# Antibody Fv Substitutions Against the TFIIH Subunit TFB5

The target is TFB5, a subunit of general transcription and DNA repair factor IIH, from Neocallimastigaceae; the sequence may be one domain of it.

Target sequence: MVKAQKGALIEVSDPTVKSVLLELDDEHHFIIKDLDETHVFVNSIAVDMIRDKLDKIMEDNTYKILEE

Starting antibody Fv, with each chain numbered sequentially from its first residue: VH: QVQLVESGGNVVQPGRSLRLSCTASGFTFSDYIMHWVRQAPDKGLEWVAIIFGRVSEQFYADSVKGRFTISRDNSKDTLYLQMNSLRAEDTAVYYCAKPADDYETYTYMDVWGQGTTVTVSS VL: DIQMTQSPSTLSASVGDRVTITCRASQSIRYGLAWYQQKPGKAPKLLIYKASTLQSGVPSRFSGSGSGTEFTLTISGLQPDDFATYYCQQEYKLYTFGQGTKVEIK

Modelled complex:
């Protein structure tokens, strides 16, 4: 049976970093759920795009992507 | 054939603890996020907690944060809710719930158990 | 916290009627809204997700609309099986249910 595609959890270092994700989401609509001040759940199809965007504007260790 | 069965509900005094269980069958339990939702007598529904399937993360409603712990044992296809420092307002039927397979419906509550009743009173 | 307010709390209707239930969010939830049906002694049943999408197996007489802060569930041509309590739920920031709307036979 083909496994249904789920999503990925993005953990950010603080709520300010999360605000950057929320701004990106206004344009790209990848957030499935806003979980708390430092976590969002996103469409797994968008993971590579999100990583590329965040790497350009954020330093290392400001976010982590965990595939669900 | 997907089935969820809750157990462990009881009558307890305020300040005590209870542990609820939800046994799952008919699907690959470890692949799915799971929820607890409760419903007080003659009242509406209140979401309580979520636990992810593969990622080790949990999230809670403010009303239970710090007192309740959601957990799972994937080897037993079982979801748990540890309820500490119980209060009268925790009196409710507690349901576990499973989402559908699609990512668009992944976080919605598609299949529910029958519920288990917790009564917290003096 | 996002609060969800349903109206009316109770609604009396006859078979064949068109019924509309309103759900209002305290802040924008975009399209992150679901509708559930619950009958006495049973667990809720998902009817609509993403504000307007029918769950598989739900009759087409159910429809949802809205975005942002105001949402409606409409039942066109009410059937005997539709007398139940209906809940909206926002799922944009965690989860919050509305207080419910009981649809009763007139």
């Amino acid at each position: 049976m083909v496994k249904a595609q789920k999503g990925a959890l993005i953990e950010v270092s603080d709520p300010t970093v999360k605000s950057v994700l929320l701004e990106l989401d206004d344009e790209h609509h990848f957030i499935i759920k806003d979980l708390d001040e430092t976590h969002v759940f996103v469409n797994s199809i968008a993971v590579d795009m999100i990583r590329d965007k965040l790497d350009k504007i954020m330093e290392d260790n400001t976010y982590k992507i965990l595939e669900e | 054939q997907v089935q969820l069965v809750e157990s462990g509900g009881n009558v307890v005094q305020p300040g005590r603890s209870l542990r609820l269980s939800c046994t799952a069958s008919g699907f690959t339990f470890s692949d799915y996020i799971m929820h607890w939702v409760r419903q007080a007598p003659d009242k509406g529904l209140e979401w309580v907690a979520i636990i992810f399937g593969r990622v080790s993360e949990q999230f809670y409603a403010d009303s239970v944060k710090g007192r309740f712990t959601i957990s799972r044992d994937n080897s037993k296809d079982t979801l748990y809710l540890q309820m500490n420092s119980l209060r009268a307002e925790d009196t409710a039927v507690y349901y576990c719930a499973k989402p559908a397979d699609d990512y668009e419906t992944y976080t919605y509550m598609d299949v529910w158990g029958q519920g288990t009743t917790v009564t917290v009173s003096s | 916290d996002i609060q969800m307010t349903q109206s009316p709390s109770t609604l009396s209707a006859s078979v064949g009627d068109r019924v509309t239930i309103t759900c209002r969010a305290s802040q924008s939830i975009r399209y992150g809204l679901a509708w559930y049906q619950q009958k006495p002694g049973k667990a809720p049943k998902l009817l609509i997700y993403k504000a307007s999408t029918l769950q598989s197996g739900v009759p087409s007489r159910f429809s949802g609309s809205g975005s942002g802060t105001e949402f409606t569930l409409t039942i066109s041509g009410l059937q005997p099986d539709d007398f139940a309590t209906y809940y909206c739920q926002q799922e944009y920031k965690l989860y919050t249910f509305g207080q419910g709307t009981k649809v009763e036979i007139k």

Every structure and every effect on binding described here is computed by a structure prediction model that scores the interface; none is measured.

## Heavy phenylalanine 52 to tryptophan, glycine 53 to leucine, aspartate 102 to asparagine; light leucine 94 to isoleucine

Together, these four substitutions make predicted binding much weaker than in the starting design, which remains the running best. In CDR-H2, heavy Phe52 packs on target Leu35, Phe41 and Glu68; Trp52 keeps the first two but leaves Glu68. Heavy Gly53 gives up its backbone hydrogen bond to Glu68, and Leu53 packs on that residue instead. Neighbouring heavy Val55 also loses its backbone hydrogen bond to Glu68 and its packing there. In CDR-H3, Asn102 has no steady contact, while light Ile94 in CDR-L3 keeps the contacts of Leu94 with Asp34 and Leu35. The added bulk at 52 and 53 may disturb the loop beside Glu68, though the variant cannot separate the four effects.

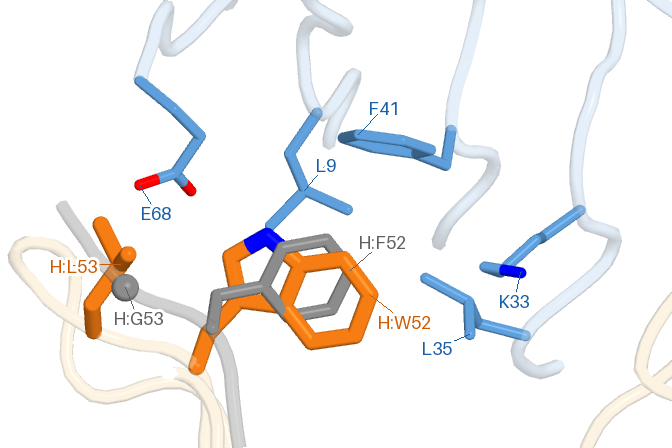
Heavy phenylalanine 52 to tryptophan and glycine 53 to leucine, with the old side chains in gray, the new ones in orange and target Leu9, Lys33, Leu35, Phe41 and Glu68 in blue. These views use one predicted model apiece and draw its polar contacts as dashes; the description keeps to bonds found in a majority of the models.

## Heavy phenylalanine 52 to methionine, aspartate 101 to valine, tyrosine 103 to threonine; light lysine 93 to arginine

This combination is also predicted to bind more weakly, so the starting design stays the running best. The antibody settles in a shifted pose. Heavy Met52 only grazes target Leu35, and heavy Gly53 and Arg54 lose their backbone hydrogen bonds to Glu68. In CDR-H3, Tyr103 had packed on Asn43; Thr103 instead packs on Ala4 and hydrogen-bonds to Glu68 and the backbone of Gln5. Val101 makes only slight contact with Val2 and Ala4. Light Arg93 still packs on Asp34 but comes near Lys18, another positive charge. A likely factor is that methionine lacks the aromatic ring phenylalanine offers at 52, but the shift in pose blurs any single cause.

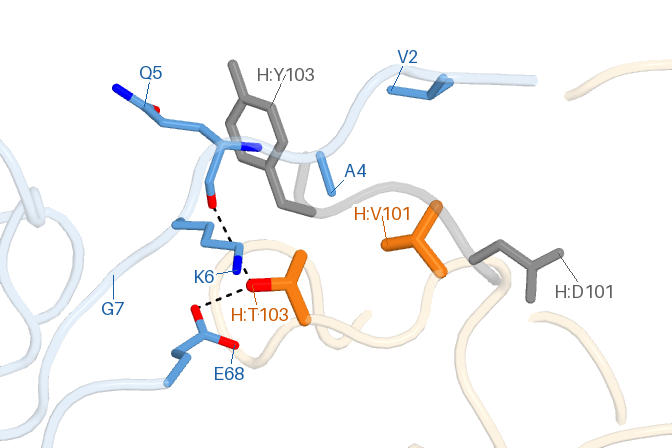
Heavy tyrosine 103 to threonine and aspartate 101 to valine, with the old binder laid onto the new pose and target Val2, Ala4, Gln5, Lys6, Gly7 and Glu68 drawn.

## Heavy phenylalanine 52 to leucine, glutamate 57 to asparagine; light lysine 93 to leucine, tyrosine 95 to tryptophan

Predicted binding is weaker for this variant, and the starting design is kept. Heavy Leu52 packs on target Leu9 and Phe41 but no longer on Leu35 or Glu68. Heavy Asn57, also in CDR-H2, still packs on Leu9 and removes a negative charge that sat close to Glu11. On the light chain, Lys93 had packed on Asp34, whereas Leu93 merely brushes Lys33; Trp95 packs on Lys33 as Tyr95 did. Elsewhere, light Arg30 loses its salt bridge with Asp25, and light Tyr92 and Leu94 lose their backbone pairing with Asp34. Replacing a positive charge with a neutral side chain beside Asp34 probably contributes, but the substitutions are not tested apart.

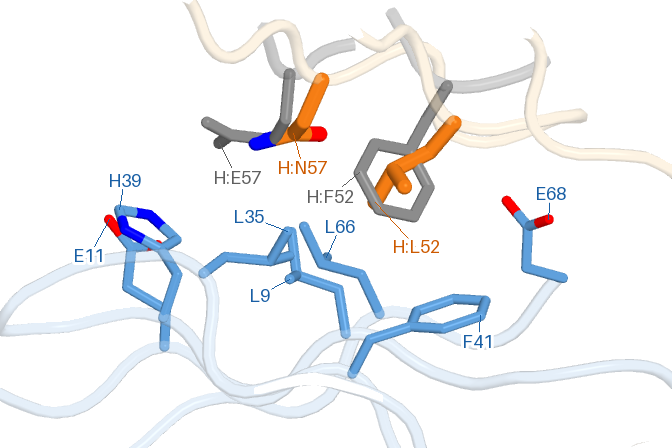
Heavy phenylalanine 52 to leucine and glutamate 57 to asparagine, with target Leu9, Glu11, Leu35, His39, Phe41, Leu66 and Glu68 drawn.

## Heavy tyrosine 106 to arginine

Arginine at heavy 106 makes predicted binding much weaker, and here the effect belongs to one substitution. The starting design remains the running best. Tyr106, in CDR-H3, packs on target Lys6, Phe41 and Glu68 and hydrogen-bonds to Glu68. The model cannot place the arginine variant reliably, so it offers no new contacts to compare. Arginine would bring a positive charge near Lys6 and remove an aromatic ring, which plausibly explains the loss.

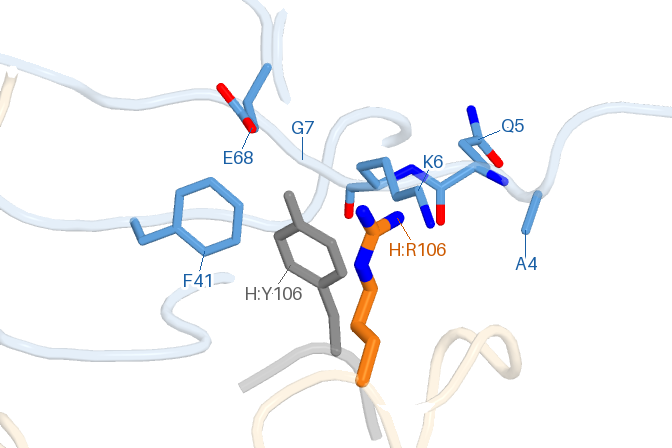
Heavy tyrosine 106 to arginine, with the variant laid onto the earlier design's pose and target Ala4, Gln5, Lys6, Gly7, Phe41 and Glu68 drawn.

## Heavy phenylalanine 59 to asparagine, threonine 107 to tryptophan; light glutamate 91 to aspartate, leucine 94 to histidine

With all four substitutions present, predicted binding is much weaker, and the running best does not change. Before substitution, heavy Phe59 at the end of CDR-H2 packs on target Leu35, Asp36 and His39, while heavy Thr107 in CDR-H3 packs on Lys33 and Phe41. Light Glu91 forms a salt bridge and a backbone hydrogen bond with Lys33, and light Leu94 pairs with the backbone of Asp34 and packs on Leu35. No trustworthy arrangement emerges for the variant. Polar asparagine is a poor stand-in for phenylalanine against Leu35, but that is only one possible contributor among four.

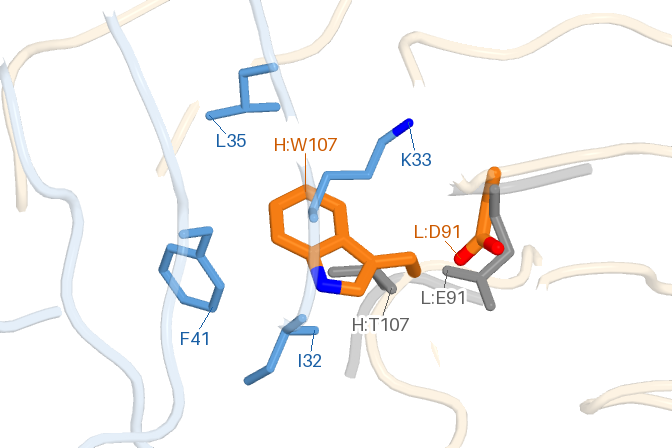
Heavy threonine 107 to tryptophan and light glutamate 91 to aspartate, with target Ile32, Lys33, Leu35 and Phe41 drawn.

## Heavy phenylalanine 52 to tyrosine, arginine 54 to glutamate

This CDR-H2 pair yields much weaker predicted binding, leaving the starting design in place. Heavy Phe52 normally packs on target Leu35, Phe41 and Glu68; Arg54 packs on Glu68 and reaches it with a backbone hydrogen bond. The variant's placement is too uncertain for its contacts to be read. Glutamate at 54 would set a negative charge against Glu68 where a positive one had been, a likely source of repulsion. The share due to tyrosine 52 is unknown.

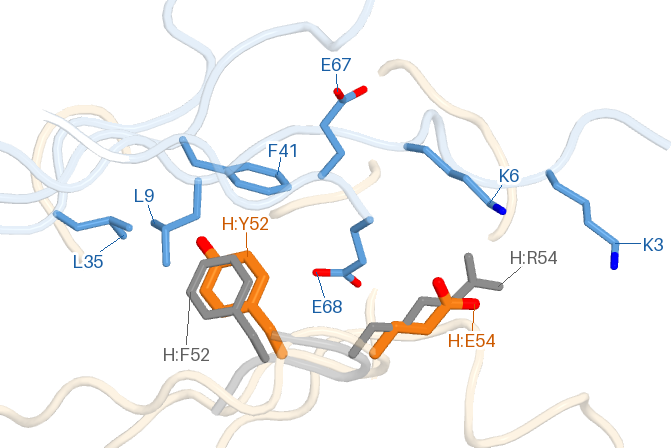
Heavy phenylalanine 52 to tyrosine and arginine 54 to glutamate, with target Lys3, Lys6, Leu9, Leu35, Phe41, Glu67 and Glu68 drawn.

## Heavy phenylalanine 52 to aspartate

Aspartate in place of heavy Phe52 makes predicted binding much weaker on its own, and the starting design continues as the running best. The aromatic side chain's packing on target Leu35, Phe41 and Glu68 has no dependable replacement, because the model does not settle on a pose. A small, charged side chain is probably unsuited to the hydrophobic surface of Leu35 and Phe41.

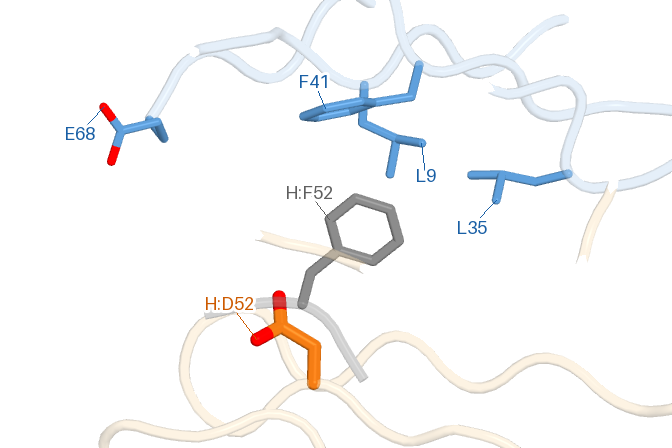
Heavy phenylalanine 52 to aspartate, with target Leu9, Leu35, Phe41 and Glu68 drawn.

## Heavy aspartate 31 to serine, isoleucine 33 to glutamine, glutamate 57 to lysine, proline 99 to asparagine

The four heavy-chain substitutions together give weaker predicted binding, so none is carried forward. Even so, some new contacts look favourable. In CDR-H2, Lys57 keeps the packing of Glu57 on target Leu9 and exchanges a like-charge approach to Glu11 for a salt bridge. In CDR-H1, Gln33 hydrogen-bonds to Lys33 where Ile33 had only skimmed Glu68, while Ser31 loses the slight contact of Asp31 with Lys6 and Glu68. Asn99 in CDR-H3 touches Lys33 lightly. These contacts do not explain the decline.

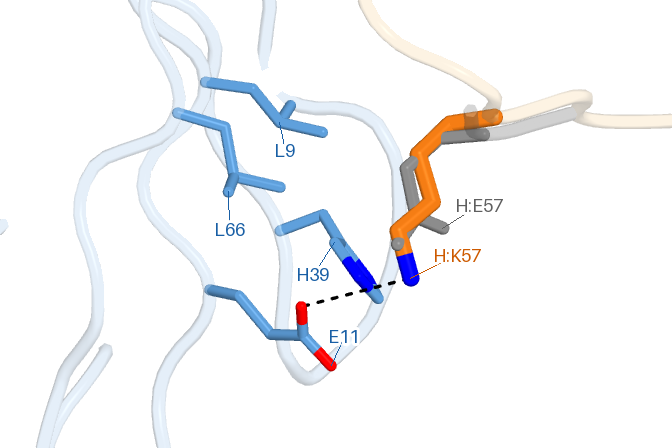
Heavy glutamate 57 to lysine, with target Leu9, Glu11, His39 and Leu66 drawn.

## Heavy phenylalanine 52 to glutamate

Glutamate at heavy 52 leaves predicted binding much weaker, and the starting design is retained. As this is the only substitution, the loss can be assigned to it. The position in CDR-H2 had offered an aromatic face to target Leu35, Phe41 and Glu68; the replacement gives no reliable pose. Its negative charge is likely unwelcome beside hydrophobic residues and Glu68.

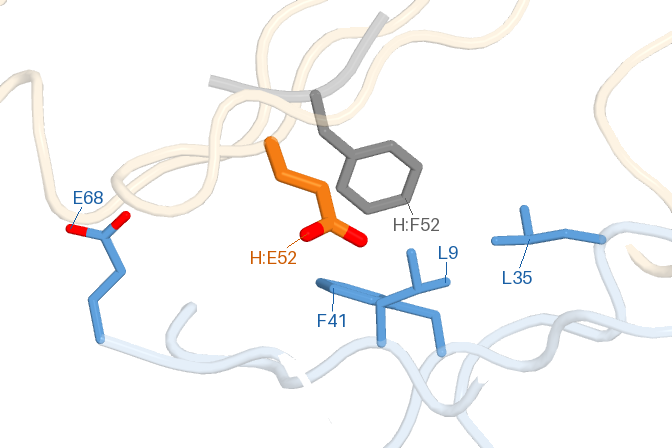
Heavy phenylalanine 52 to glutamate, with target Leu9, Leu35, Phe41 and Glu68 drawn.

## Heavy threonine 105 to glycine; light tyrosine 92 to lysine

Predicted binding is stronger with this pair, which becomes the running best. Heavy residue 105, in CDR-H3, has no steady target contact as either threonine or glycine. Light residue 92, in CDR-L3, keeps its backbone-to-backbone hydrogen bond with target Asp34 after the change. The contacts therefore do not account for the gain. Lysine's positive charge may suit the nearby acidic Asp34, but the two substitutions are not separated.

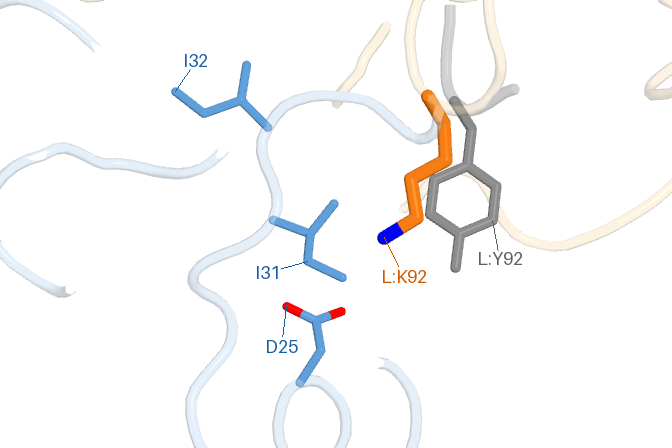
Light tyrosine 92 to lysine, with target Asp25, Ile31 and Ile32 drawn.

## Heavy glutamate 57 to lysine, proline 99 to aspartate, tyrosine 103 to threonine, glutamate 104 to aspartate

This set makes predicted binding stronger again, and all four substitutions join the running best. Heavy Lys57 packs on target Leu9, as Glu57 did, and replaces the like-charge approach to Glu11 with a salt bridge. In CDR-H3, Pro99 had no steady contact, whereas Asp99 forms a salt bridge with Lys6. Thr103 gives up the packing of Tyr103 on Gln5 and Asn43 and its hydrogen bond to Asn43, keeping only light contact with Ala4 and Gln5. Asp104 is also peripheral. Nearby, heavy Phe52 gains packing on Leu9, and heavy Ala100 gains a backbone hydrogen bond to Lys6, while heavy Ile33 and Tyr106 lose packing on Phe41. The two new opposite-charge pairs offer a plausible reason for the gain, without showing how much each substitution contributes.

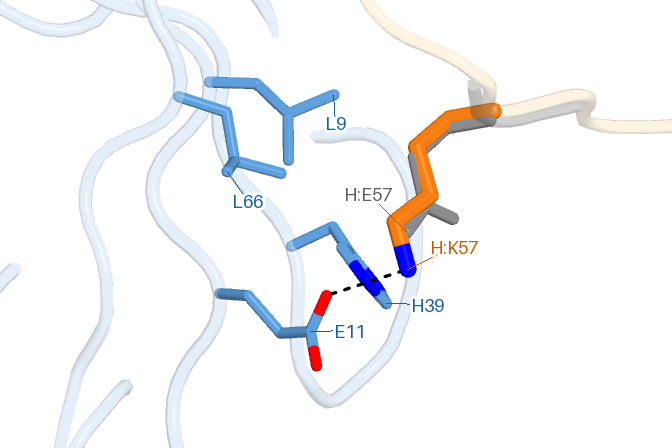
Heavy glutamate 57 to lysine, with target Leu9, Glu11, His39 and Leu66 drawn.

## Heavy glycine 53 to glutamine

Glutamine at heavy 53 makes predicted binding weaker, so glycine stays in the running best. The backbone hydrogen bond from this CDR-H2 position to target Glu68 survives. What disappears is the packing of adjacent heavy Phe52 on Leu9. The larger side chain may slightly disturb its neighbour, since glycine has no side chain to accommodate.

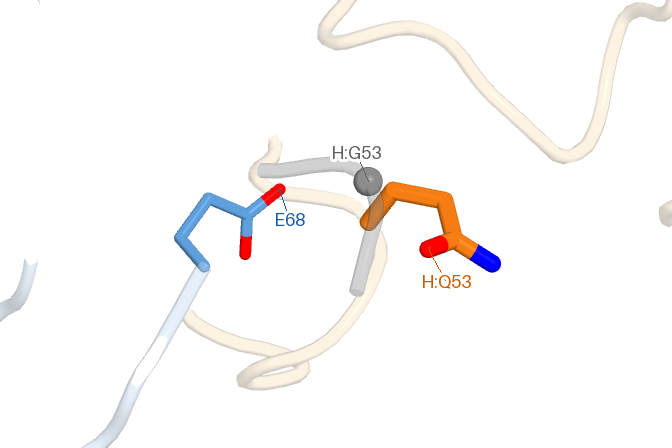
Heavy glycine 53 to glutamine, with target Glu68 drawn.

## Light tyrosine 95 to glutamate

Predicted binding is essentially unchanged by glutamate at light 95, and the running best is kept. In CDR-L3, Tyr95 hydrogen-bonds to and packs on target Lys33; Glu95 forms a salt bridge with the same residue. Light Arg30 gains a hydrogen bond to the backbone of Ile31, and light Lys93 gains a backbone hydrogen bond to Lys33. Against that, light Leu94 loses its backbone pairing with Asp34, and heavy Tyr106 loses its packing on Ile32. The charge attraction may roughly offset what the aromatic side chain supplied.

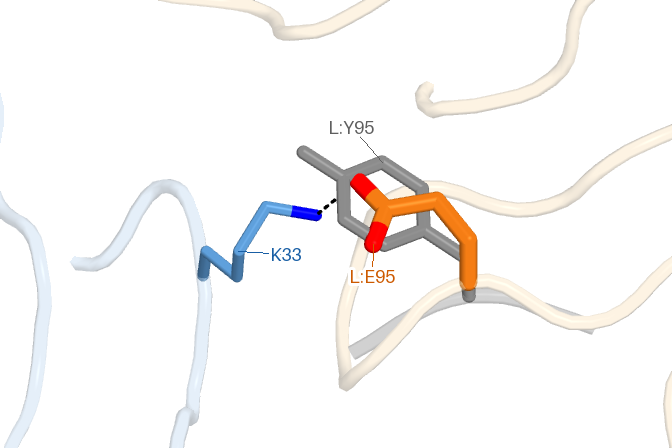
Light tyrosine 95 to glutamate, with target Lys33 drawn.

## Heavy phenylalanine 52 to tyrosine; light lysine 93 to glutamate

Much weaker predicted binding follows from this pair, and neither substitution is retained. Heavy Tyr52 packs on target Leu9, Leu35, Phe41 and Glu68, just as Phe52 does. The visible change is in CDR-L3: Lys93 packs on Asp34, whereas Glu93 puts a negative charge close to it. Light Leu94 gains a backbone hydrogen bond to Lys33. Repulsion from Asp34 is a reasonable explanation, although the added hydroxyl at heavy 52 cannot be ruled out.

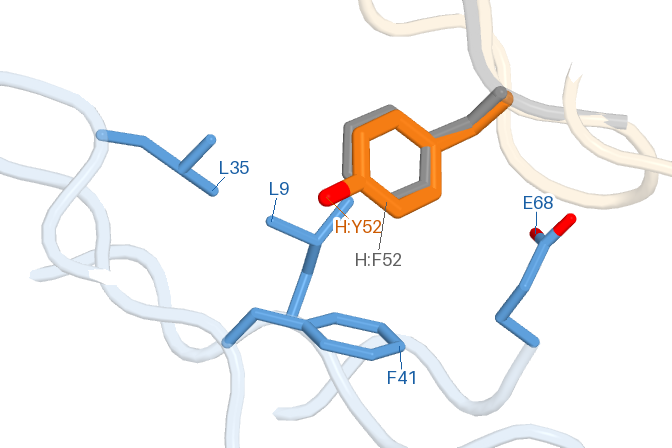
Heavy phenylalanine 52 to tyrosine, with target Leu9, Leu35, Phe41 and Glu68 drawn.

## Heavy alanine 100 to glycine

Glycine at heavy 100 makes predicted binding stronger and enters the running best. This CDR-H3 residue makes a backbone hydrogen bond to target Lys6 both before and after the change, so the contacts alone do not explain the improvement. Glycine's greater backbone freedom may help the loop settle against the target.

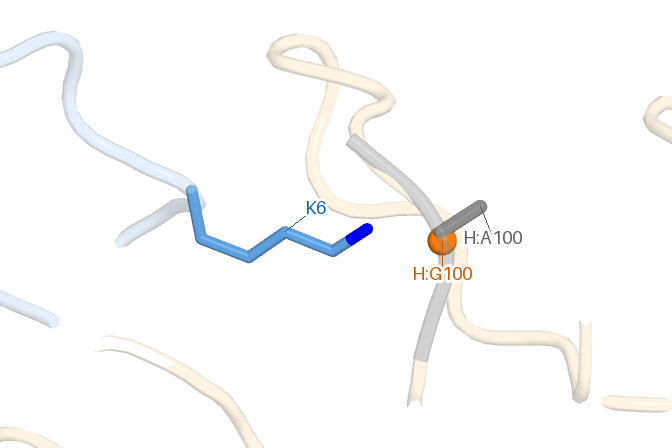
Heavy alanine 100 to glycine, with target Lys6 drawn.

## Heavy tyrosine 106 to tryptophan, threonine 107 to serine

Predicted binding is weaker with these two CDR-H3 substitutions, and the running best keeps tyrosine and threonine. Heavy Trp106 preserves both the backbone hydrogen bond to target Lys6 and the packing on Ile32. Thr107, by contrast, hydrogen-bonds to and packs on Lys33, while Ser107 only skims it. Heavy Gly105 gains a backbone hydrogen bond to Lys33, but light Glu91 loses one, and heavy Phe52 loses its packing on Leu9. Serine's smaller side chain offers less to pack on Lys33, a possible cause that remains entangled with the change at 106.

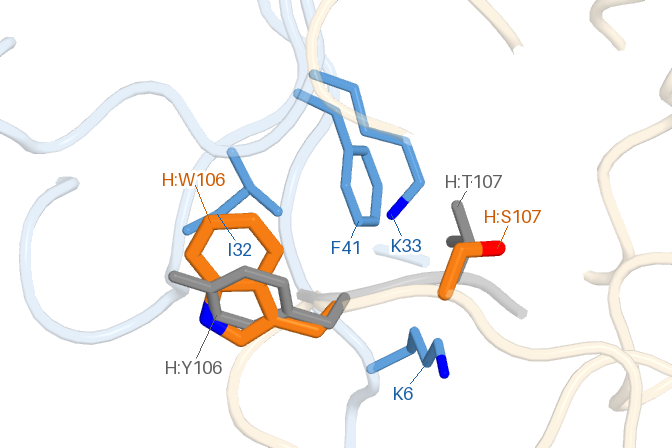
Heavy tyrosine 106 to tryptophan and threonine 107 to serine, with target Lys6, Ile32, Lys33 and Phe41 drawn.

## Heavy aspartate 101 to glutamine

Glutamine at heavy 101 gives weaker predicted binding, and aspartate remains. Either residue makes only marginal contact with target Lys6 from CDR-H3. Around it, however, heavy Asp102 and Tyr106 lose their backbone hydrogen bonds to Lys6. Removing a negative charge near this lysine is a likely contributor.

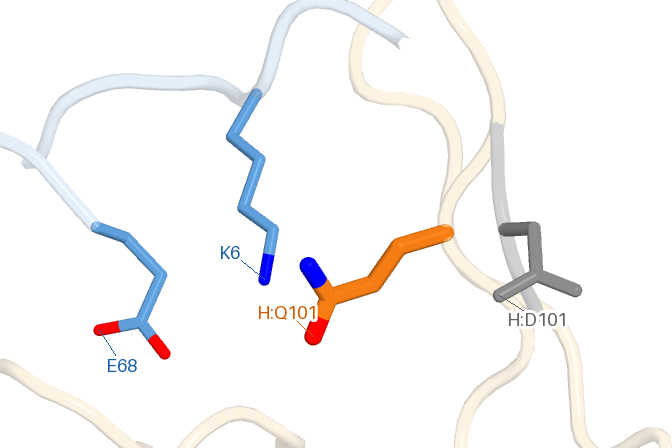
Heavy aspartate 101 to glutamine, with target Lys6 and Glu68 drawn.

## The overall best design

The best design is the running best that gained glycine at heavy 100. Its predicted binding is much stronger than that of the starting design, and its modelled interface is confident. It also carries heavy Lys57, Asp99, Thr103, Asp104 and Gly105, and light Lys92.

Final antibody Fv: VH: QVQLVESGGNVVQPGRSLRLSCTASGFTFSDYIMHWVRQAPDKGLEWVAIIFGRVSKQFYADSVKGRFTISRDNSKDTLYLQMNSLRAEDTAVYYCAKDGDDTDGYTYMDVWGQGTTVTVSS VL: DIQMTQSPSTLSASVGDRVTITCRASQSIRYGLAWYQQKPGKAPKLLIYKASTLQSGVPSRFSGSGSGTEFTLTISGLQPDDFATYYCQQEKKLYTFGQGTKVEIK

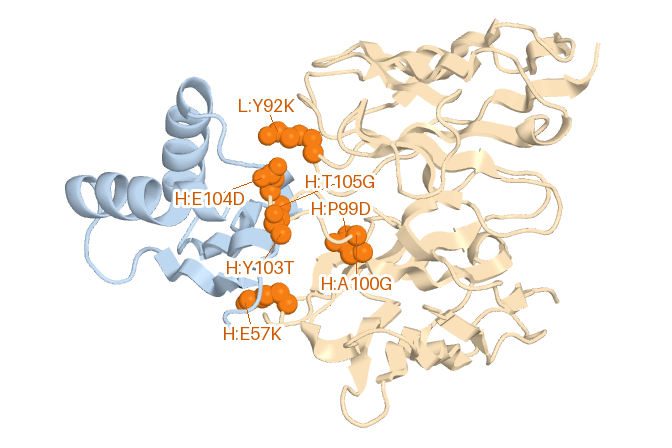
The whole final complex, with the target in pale blue, the binder in pale orange and the side chains that differ from the start shown as orange spheres.

## What this target wants from a binder

The predictions favor an aromatic, uncharged residue at heavy 52, facing target Leu9, Leu35, Phe41 and Glu68. Phenylalanine is the best choice seen: aspartate and glutamate each fail to hold up alone, while tryptophan, tyrosine, methionine and leucine appear only in weaker combinations. Glycine suits heavy 53, where glutamine alone weakens predicted binding. Heavy Phe59 supplies further hydrophobic packing, though its replacement is tested only in company.

Charge should complement the target. Near Lys6, acidic residues at heavy 99 and 101 are favored, the latter with support from a single substitution. Lysine at heavy 57 can pair with Glu11, but it appears in both a weaker and a stronger combination, so it is no guarantee. Light Lys93 suits Asp34, and every variant that replaces it is weaker, always alongside other changes. Adding negative charge near Asp34 or Glu68 is best avoided.

In CDR-H3, tyrosine is preferred at heavy 106, with arginine clearly disfavored, and glycine is favored at heavy 100. Threonine at heavy 107 serves Lys33 well, although its replacements are never isolated. Light 95 is more tolerant: tyrosine and glutamate both engage Lys33 with similar predicted binding. Finally, the backbone hydrogen bonds to Lys6, Asp34 and Glu68 deserve protection, since a side chain that looks suitable by itself may still disturb the loop that makes them.